# Nanobody mutants against a Succinimonas STAS domain-containing protein

The target is a STAS domain-containing protein from Succinimonas: MDITITENDTHTLMAVSGRIDAITSPDLDAKFNEYHENARKKAAKLPVVLDLSQAEYISSAGLRSVLKMAKTCNAEKNRLLICGIQPLVYEVFRISGFVSILTIVNTREDALAML

Starting nanobody, numbered sequentially along the chain: QVQLQESGGGLVQAGGSLRLSCAASGNISSIQAMGWYRQAPGKERELVASITKDGNINYADSVKGRFTISRDNAKNTVYLQMNSLKPEDTAVYYCAALVLTNDNPGGLFKIIVPYWGQGTQVTVSS

Modelled complex:
Amino acid sequence: MDITITENDTHTLMAVSGRIDAITSPDLDAKFNEYHENARKKAAKLPVVLDLSQAEYISSAGLRSVLKMAKTCNAEKNRLLICGIQPLVYEVFRISGFVSILTIVNTREDALAML
Amino acid sequence: QVQLQESGGGLVQAGGSLRLSCAASGNISSIQAMGWYRQAPGKERELVASITKDGNINYADSVKGRFTISRDNAKNTVYLQMNSLKPEDTAVYYCAALVLTNDNPGGLFKIIVPYWGQGTQVTVSS
Repeated sequence: MDITITENDTHTLMAVSGRIDAITSPDLDAKFNEYHENARKKAAKLPVVLDLSQAEYISSAGLRSVLKMAKTCNAEKNRLLICGIQPLVYEVFRISGFVSILTIVNTREDALAML
Repeated sequence: QVQLQESGGGLVQAGGSLRLSCAASGNISSIQAMGWYRQAPGKERELVASITKDGNINYADSVKGRFTISRDNAKNTVYLQMNSLKPEDTAVYYCAALVLTNDNPGGLFKIIVPYWGQGTQVTVSS
């Protein structure tokens, strides 16, 4: 699993590739927490775009990590948009019954259009 | 369901201007954002400009200062004023509406889907 974070004027792009499972989700948690602490020092409330277009697999542990990210963003009144979810990964999101704090768009460009 | 009707494309010399328009009809209340995307030959479709229902405006870096998006709420129409056009702006321009779908079991999360116009060609000659 690889994670890249790109900051710009309008949003933070967090792109994830590979598998988000019980083995790799702690790395996702750690990367987001590092970003979040640095962003708090800047006092910048830029929207976060989580791009899952290269994420081939997600487990229940991976879903919990995404939910934690969403709860953290929501508590700071910061937006999180999720884009690029592959069909099989999307099915895991759908059957999990995740809470209404998730906003799902089709593509990264659609996420940008919503900012 | 949302329908989009685009107009205003064409051929123009570099440095010239064009104005695109896109009228939305159907389930207007579900639209969260409208905007313009473009696709040049051999390239992926990219966002050019958008306006959200709350009035937030976003531009691609390549068009900032040259393009202006605006909205007429009474006509449910968005406009893209394209000034100082460059050959690099040559593409098919698609109007898009980003729509909150009601096909969300139990309201457990928000799903936003795009509706597209048919596209209009913009060609900028040098």

All structures and binding effects here are predicted by computation, not measured.

## 1. Ala33Val + Leu108Asp

Ala33Val + Leu108Asp gives far lower predicted affinity than the starting design, which remains the running best. Binder Ala33 in CDR1 only grazes target Ala113 and Met114, while Leu108 in CDR3 rests on target Gly97 and shares a backbone hydrogen bond with target Ser100. The mutant has no reliable placement; either added bulk or added charge could be responsible.

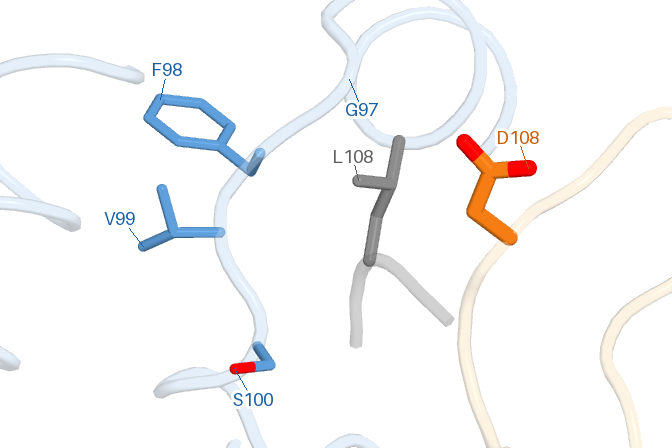
Leu108Asp on the earlier pose, with the old side chain gray, the new one orange, and target Gly97 to Ser100 blue. The close-ups each come from a single predicted structure, whose polar contacts are dashed; the text counts only contacts that most of the models share.

## 2. Pro114Gln

With Pro114Gln, predicted affinity is far lower. This CDR3 proline only brushes target Asn106 and Asp110, so contacts do little to explain the loss of a credible pose. Its ring may hold the loop in a useful shape.

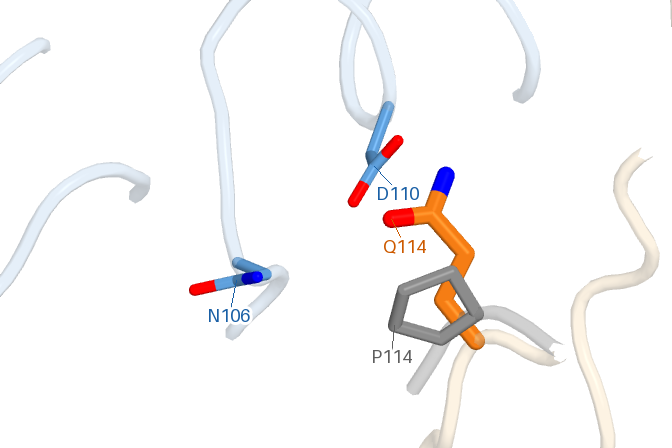
Pro114Gln overlaid on the earlier pose, beside target Asn106 and Asp110.

## 3. Ile112Asp

Ile112Asp lowers predicted affinity sharply. In CDR3, Ile112 pairs its backbone with target Ile104 and lies against target Val105 and Met114. The mutant finds no dependable pose, plausibly because burying a carboxylate against these nonpolar side chains is costly.

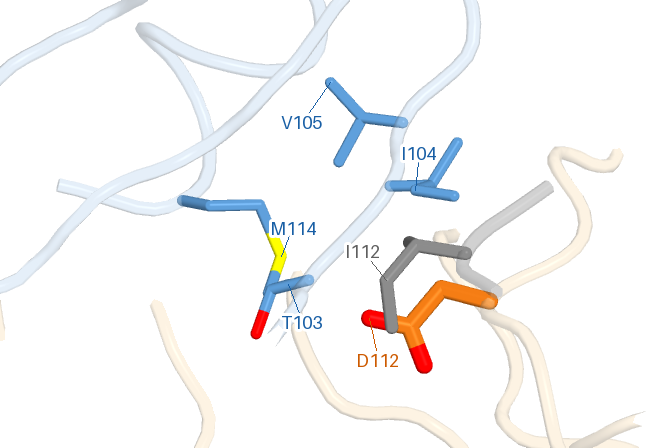
Ile112Asp on the earlier pose, with target Ile104, Val105 and Met114.

## 4. Leu108His

Leu108His has higher predicted affinity and becomes the running best. Histidine keeps the backbone hydrogen bond to target Ser100 but loses leucine's packing against target Gly97. The contacts do not explain the gain, though they suggest that this target loop does not require an aliphatic partner.

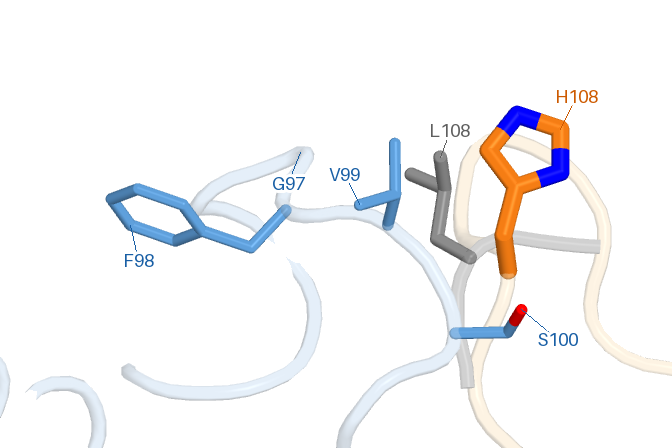
Leu108His beside target Gly97, Phe98, Val99 and Ser100.

## 5. Lys110Trp + Ile112Met

For Lys110Trp + Ile112Met, predicted affinity is far below the running best. Binder Lys110 makes backbone hydrogen bonds with target Leu102 and Ile104 and leans on target Thr103; binder Ile112 continues that pairing. No convincing complex emerges. A bulky indole or the loss of strand-favoring isoleucine might disturb the pairing.

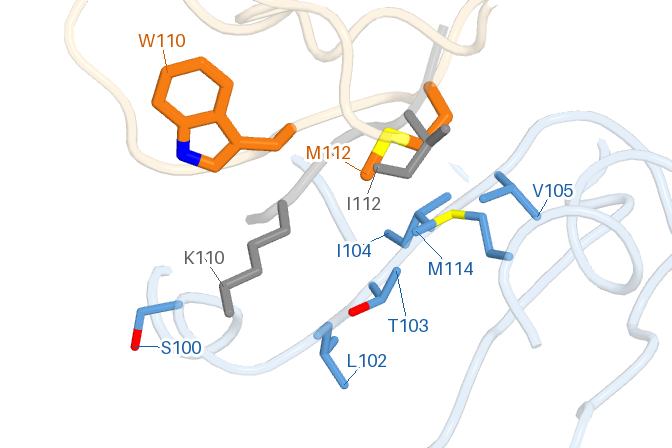
Lys110Trp + Ile112Met near target Leu102 to Val105 and Met114.

## 6. Lys110Arg + Ile111Pro

Lys110Arg + Ile111Pro raises predicted affinity, and both mutations join Leu108His in the running best. Binder Arg110 has no stable target contact, giving up lysine's backbone bonds, while Pro111 packs against target Ile104, which isoleucine only skims.

Elsewhere, binder Asp103 gains a hydrogen bond to target Tyr90, binder Asn104 gains one to the target Arg94 backbone, and binder Pro114 settles against target Asn106. Binder Leu98 and Phe109 lose their packing with target Ala113 and Leu102, respectively. CDR3 appears to resettle, but neither mutation can be credited alone.

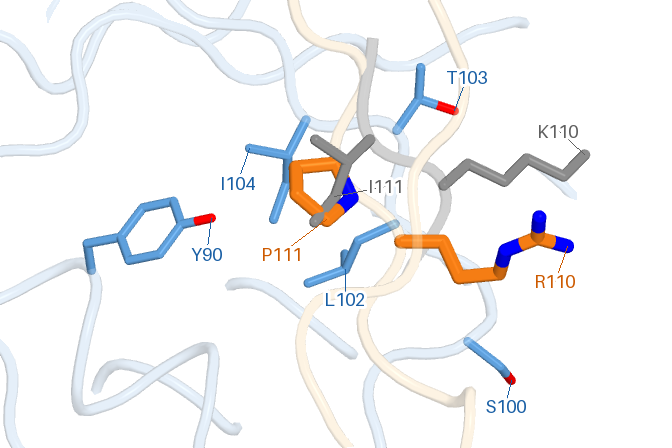
Lys110Arg + Ile111Pro with target Tyr90, Leu102, Thr103 and Ile104.

## 7. Ser50Asn

Ser50Asn leaves predicted affinity much lower. Ser50 in CDR2 sits against target Ala113 and hydrogen-bonds to its backbone. Asparagine is also polar, but may be too long for this close approach, and the mutant cannot be placed reliably.

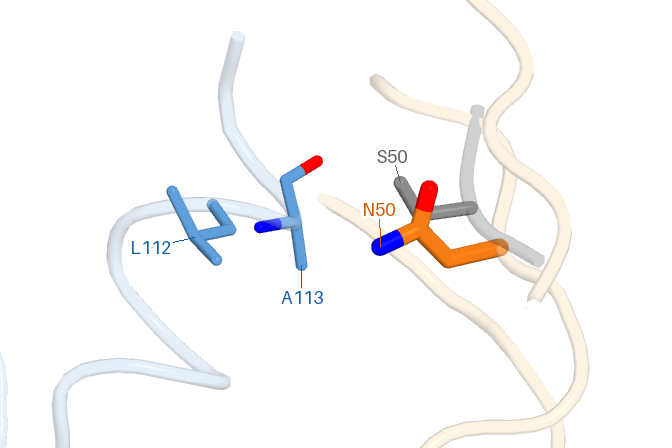
Ser50Asn next to target Leu112 and Ala113.

## 8. Phe109Asp + Pro111Leu

Phe109Asp + Pro111Leu brings a steep fall in predicted affinity. Binder Phe109 nestles among target Tyr90, Phe93, Arg94, Val99 and Ile104, the last also touched by binder Pro111. The mutant's pose is uncertain. It removes both an aromatic ring and a backbone constraint, and either could matter.

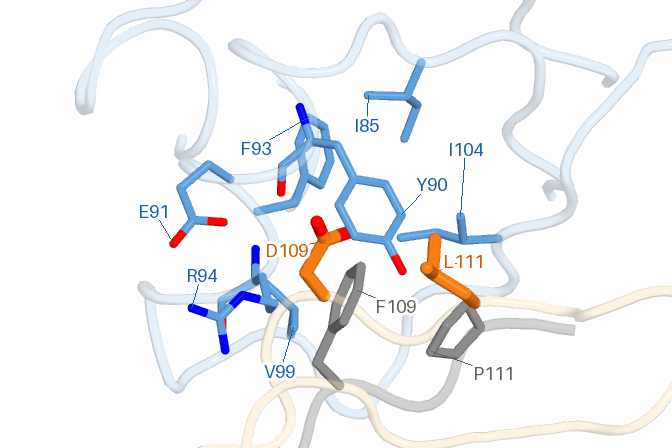
Phe109Asp + Pro111Leu on the earlier pose, among target Tyr90, Phe93, Arg94, Val99 and Ile104.

## 9. His108Leu + Pro114Met

With His108Leu + Pro114Met, predicted affinity is far lower. In the running best, His108 lies against target Gly97 and Pro114 against target Asn106; the mutant has no trustworthy pose. It reverses a helpful mutation and replaces a sensitive proline, so both changes may contribute.

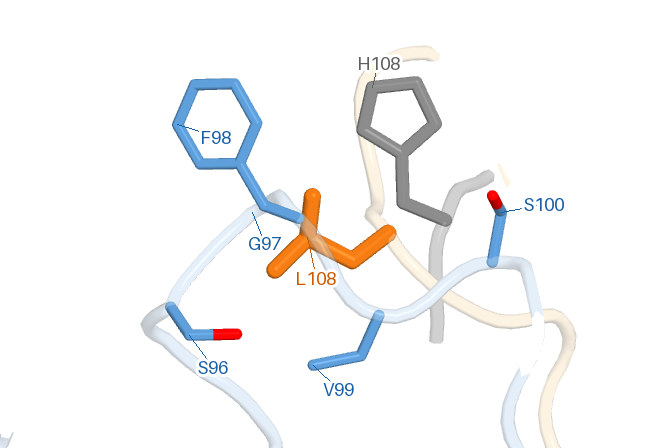
His108Leu overlaid on the earlier pose, near target Ser96 to Ser100.

## 10. Phe109Asp

Phe109Asp alone makes predicted affinity far lower. Even with binder Pro111 retained, no credible pose remains. The phenyl ring probably anchors CDR3 in the largely hydrophobic site around target Phe93, Val99 and Ile104, which a short, charged aspartate cannot fill, despite the nearby positive charge of target Arg94.

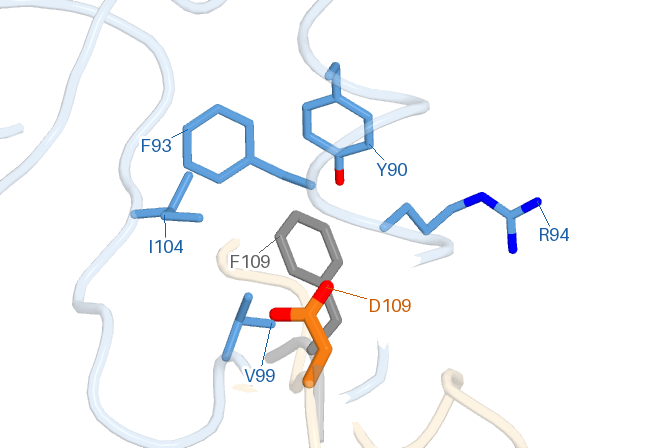
Phe109Asp on the earlier pose, with target Tyr90, Phe93, Arg94, Val99 and Ile104.

## 11. Asn56Arg + Leu98Ile

The Asn56Arg + Leu98Ile mutant has much lower predicted affinity. Binder Asn56 only grazes target Arg79 and Leu115, whereas binder Leu98 packs against target Asp110 and Met114. The new contacts are uncertain. Repulsion between the arginines and a poorer fit of isoleucine's branch are both possible causes.

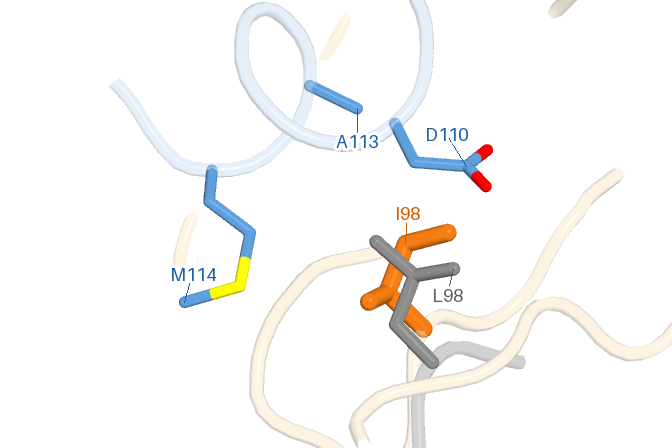
Leu98Ile beside target Asp110, Ala113 and Met114.

## 12. Pro114Val

Pro114Val greatly lowers predicted affinity. Proline rests on target Asn106, while valine, though nonpolar and similar in size, yields no reliable complex. Together with the glutamine result, this suggests a need for proline's ring and restricted backbone.

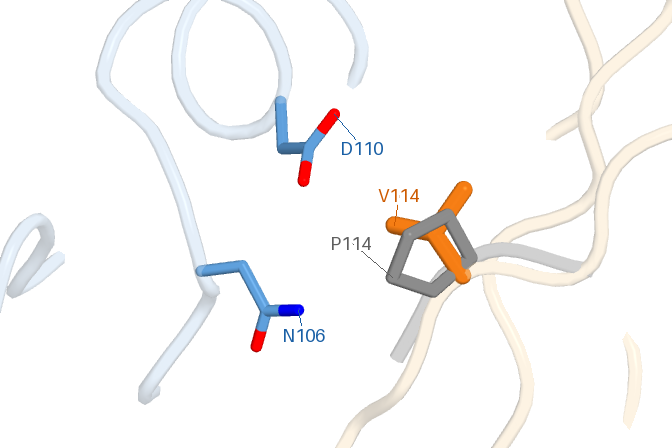
Pro114Val on the earlier pose, near target Asn106 and Asp110.

## 13. Asp103Glu + Phe109His

After Asp103Glu + Phe109His, predicted affinity is far lower. Binder Asp103 hydrogen-bonds to target Tyr90 and packs against target Arg94, both part of the site holding binder Phe109. The mutant lacks a convincing pose. Glutamate may overreach the bond, or histidine may be too polar for the site.

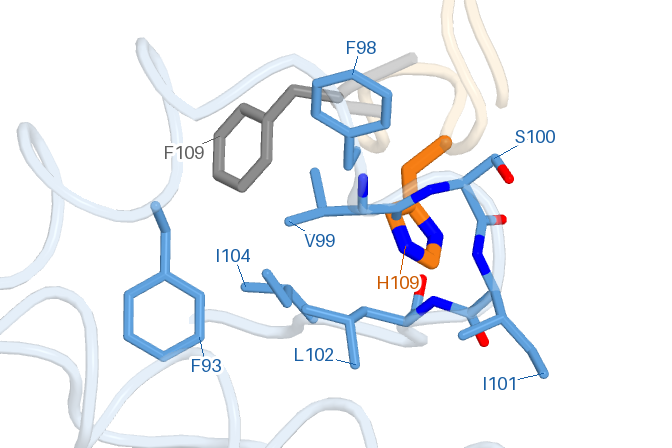
Phe109His overlaid on the earlier pose, among target Phe93, Val99, Leu102 and Ile104.

## 14. Asp54Gly + Asn104Ser

Asp54Gly + Asn104Ser yields higher predicted affinity, and both mutations enter the running best. Binder position 54, in CDR2, has no lasting target contact before or after. Binder Ser104 gives up asparagine's bond to the target Arg94 backbone and only brushes that residue.

Meanwhile, binder His108 gains hydrogen bonds to the backbones of target Arg94 and Ser96, and binder Pro111 loses its packing against target Ile104. The smaller serine may make room for histidine, but a contribution from glycine cannot be excluded.

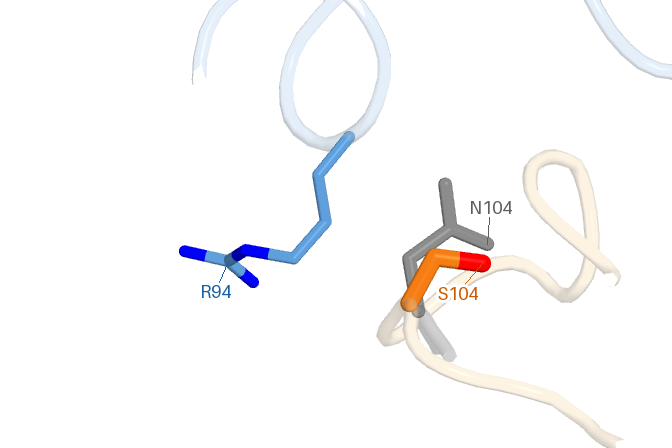
Asn104Ser beside target Arg94.

## 15. Leu98Lys + Ser104Ile

Leu98Lys + Ser104Ile puts predicted affinity far below the running best. Binder Leu98 meets target Asp110 and Met114, and binder Ser104 lightly touches target Arg94. Lysine could in principle pair with the aspartate, yet no dependable pose appears. Lost nonpolar packing at binder position 98 or crowding at 104 may be responsible.

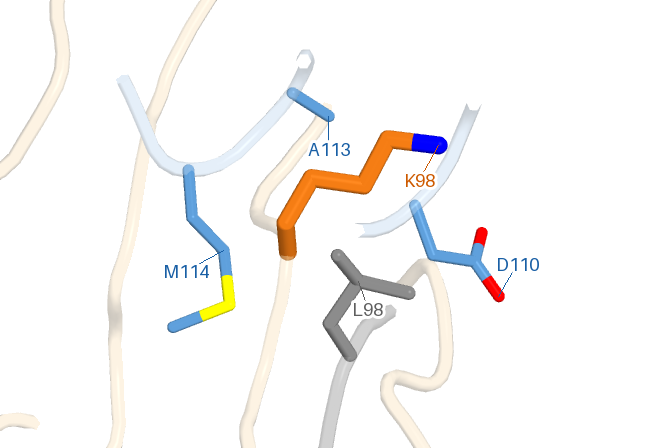
Leu98Lys with target Asp110, Ala113 and Met114.

## 16. Ser50Thr + Val113Ile

For Ser50Thr + Val113Ile, predicted affinity is much lower. Binder Ser50 bonds to the target Ala113 backbone, while binder Val113 scarcely reaches target Asn106. The mutant's placement is unreliable. Threonine keeps the hydroxyl but adds a methyl that may crowd the contact, although its effect is not isolated.

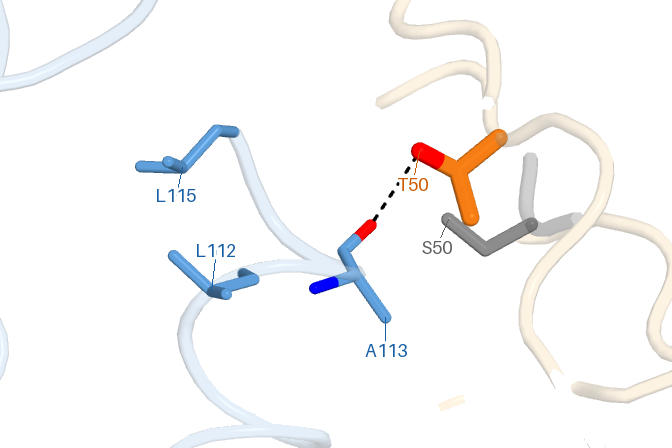
Ser50Thr near target Leu112, Ala113 and Leu115.

## 17. Ser50Ile + Asp103Tyr

Ser50Ile + Asp103Tyr sharply lowers predicted affinity. Isoleucine removes the hydroxyl facing target Ala113, and tyrosine puts a large ring where aspartate bonds to target Tyr90. No credible complex results, perhaps because bulky side chains fit these polar contacts poorly.

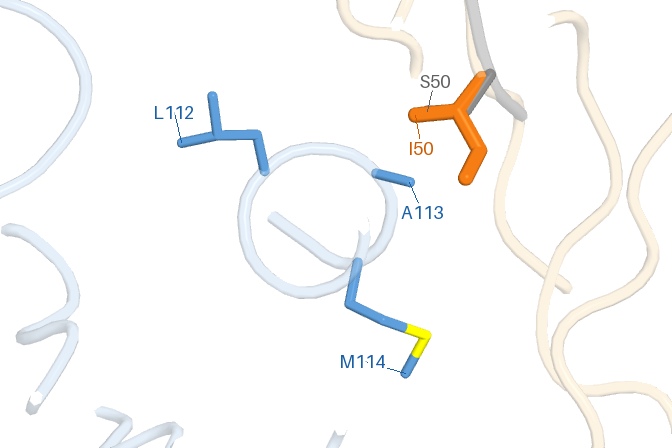
Ser50Ile on the earlier pose, beside target Leu112, Ala113 and Met114.

## The final design and what the predictions favor

The overall best is mutant 14, carrying Asp54Gly + Asn104Ser + Leu108His + Lys110Arg + Ile111Pro. Its predicted affinity is far higher than that of the starting design, and its interface is modelled with confidence.

Final sequence: QVQLQESGGGLVQAGGSLRLSCAASGNISSIQAMGWYRQAPGKERELVASITKGGNINYADSVKGRFTISRDNAKNTVYLQMNSLKPEDTAVYYCAALVLTNDSPGGHFRPIVPYWGQGTQVTVSS

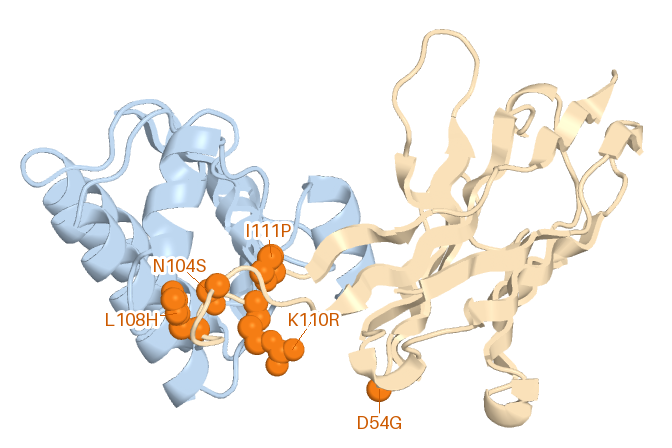
The final complex, with the target pale blue, the binder pale orange, and side chains that differ from the start as orange spheres.

The predictions favor hydrophobic anchors in CDR3: Phe109 in the site around target Phe93, Val99 and Ile104; Ile112 against target Val105 and Met114, with its backbone paired to target Ile104; and probably Leu98 against target Asp110 and Met114. They also favor polar partners nearby, with binder His108 bonding to the backbone of target Arg94, Ser96 and Ser100, and binder Asp103 to target Tyr90. Proline is preferred at binder position 114, and Arg110 with Pro111 is supported as a pair.

At the target's C-terminal helix, the predictions favor the small hydroxyl side chain of binder Ser50. Binder Gln32, Tyr37, Leu47, Thr52 and Asn58 also contact this end of the target, though alternatives are untested.

The clearest changes to avoid, on these predictions, are aspartate at binder position 109 or 112, replacement of binder Pro114, and enlargement of binder Ser50. Changes at binder positions 98 and 103 also fare poorly, but are tested only alongside other mutations.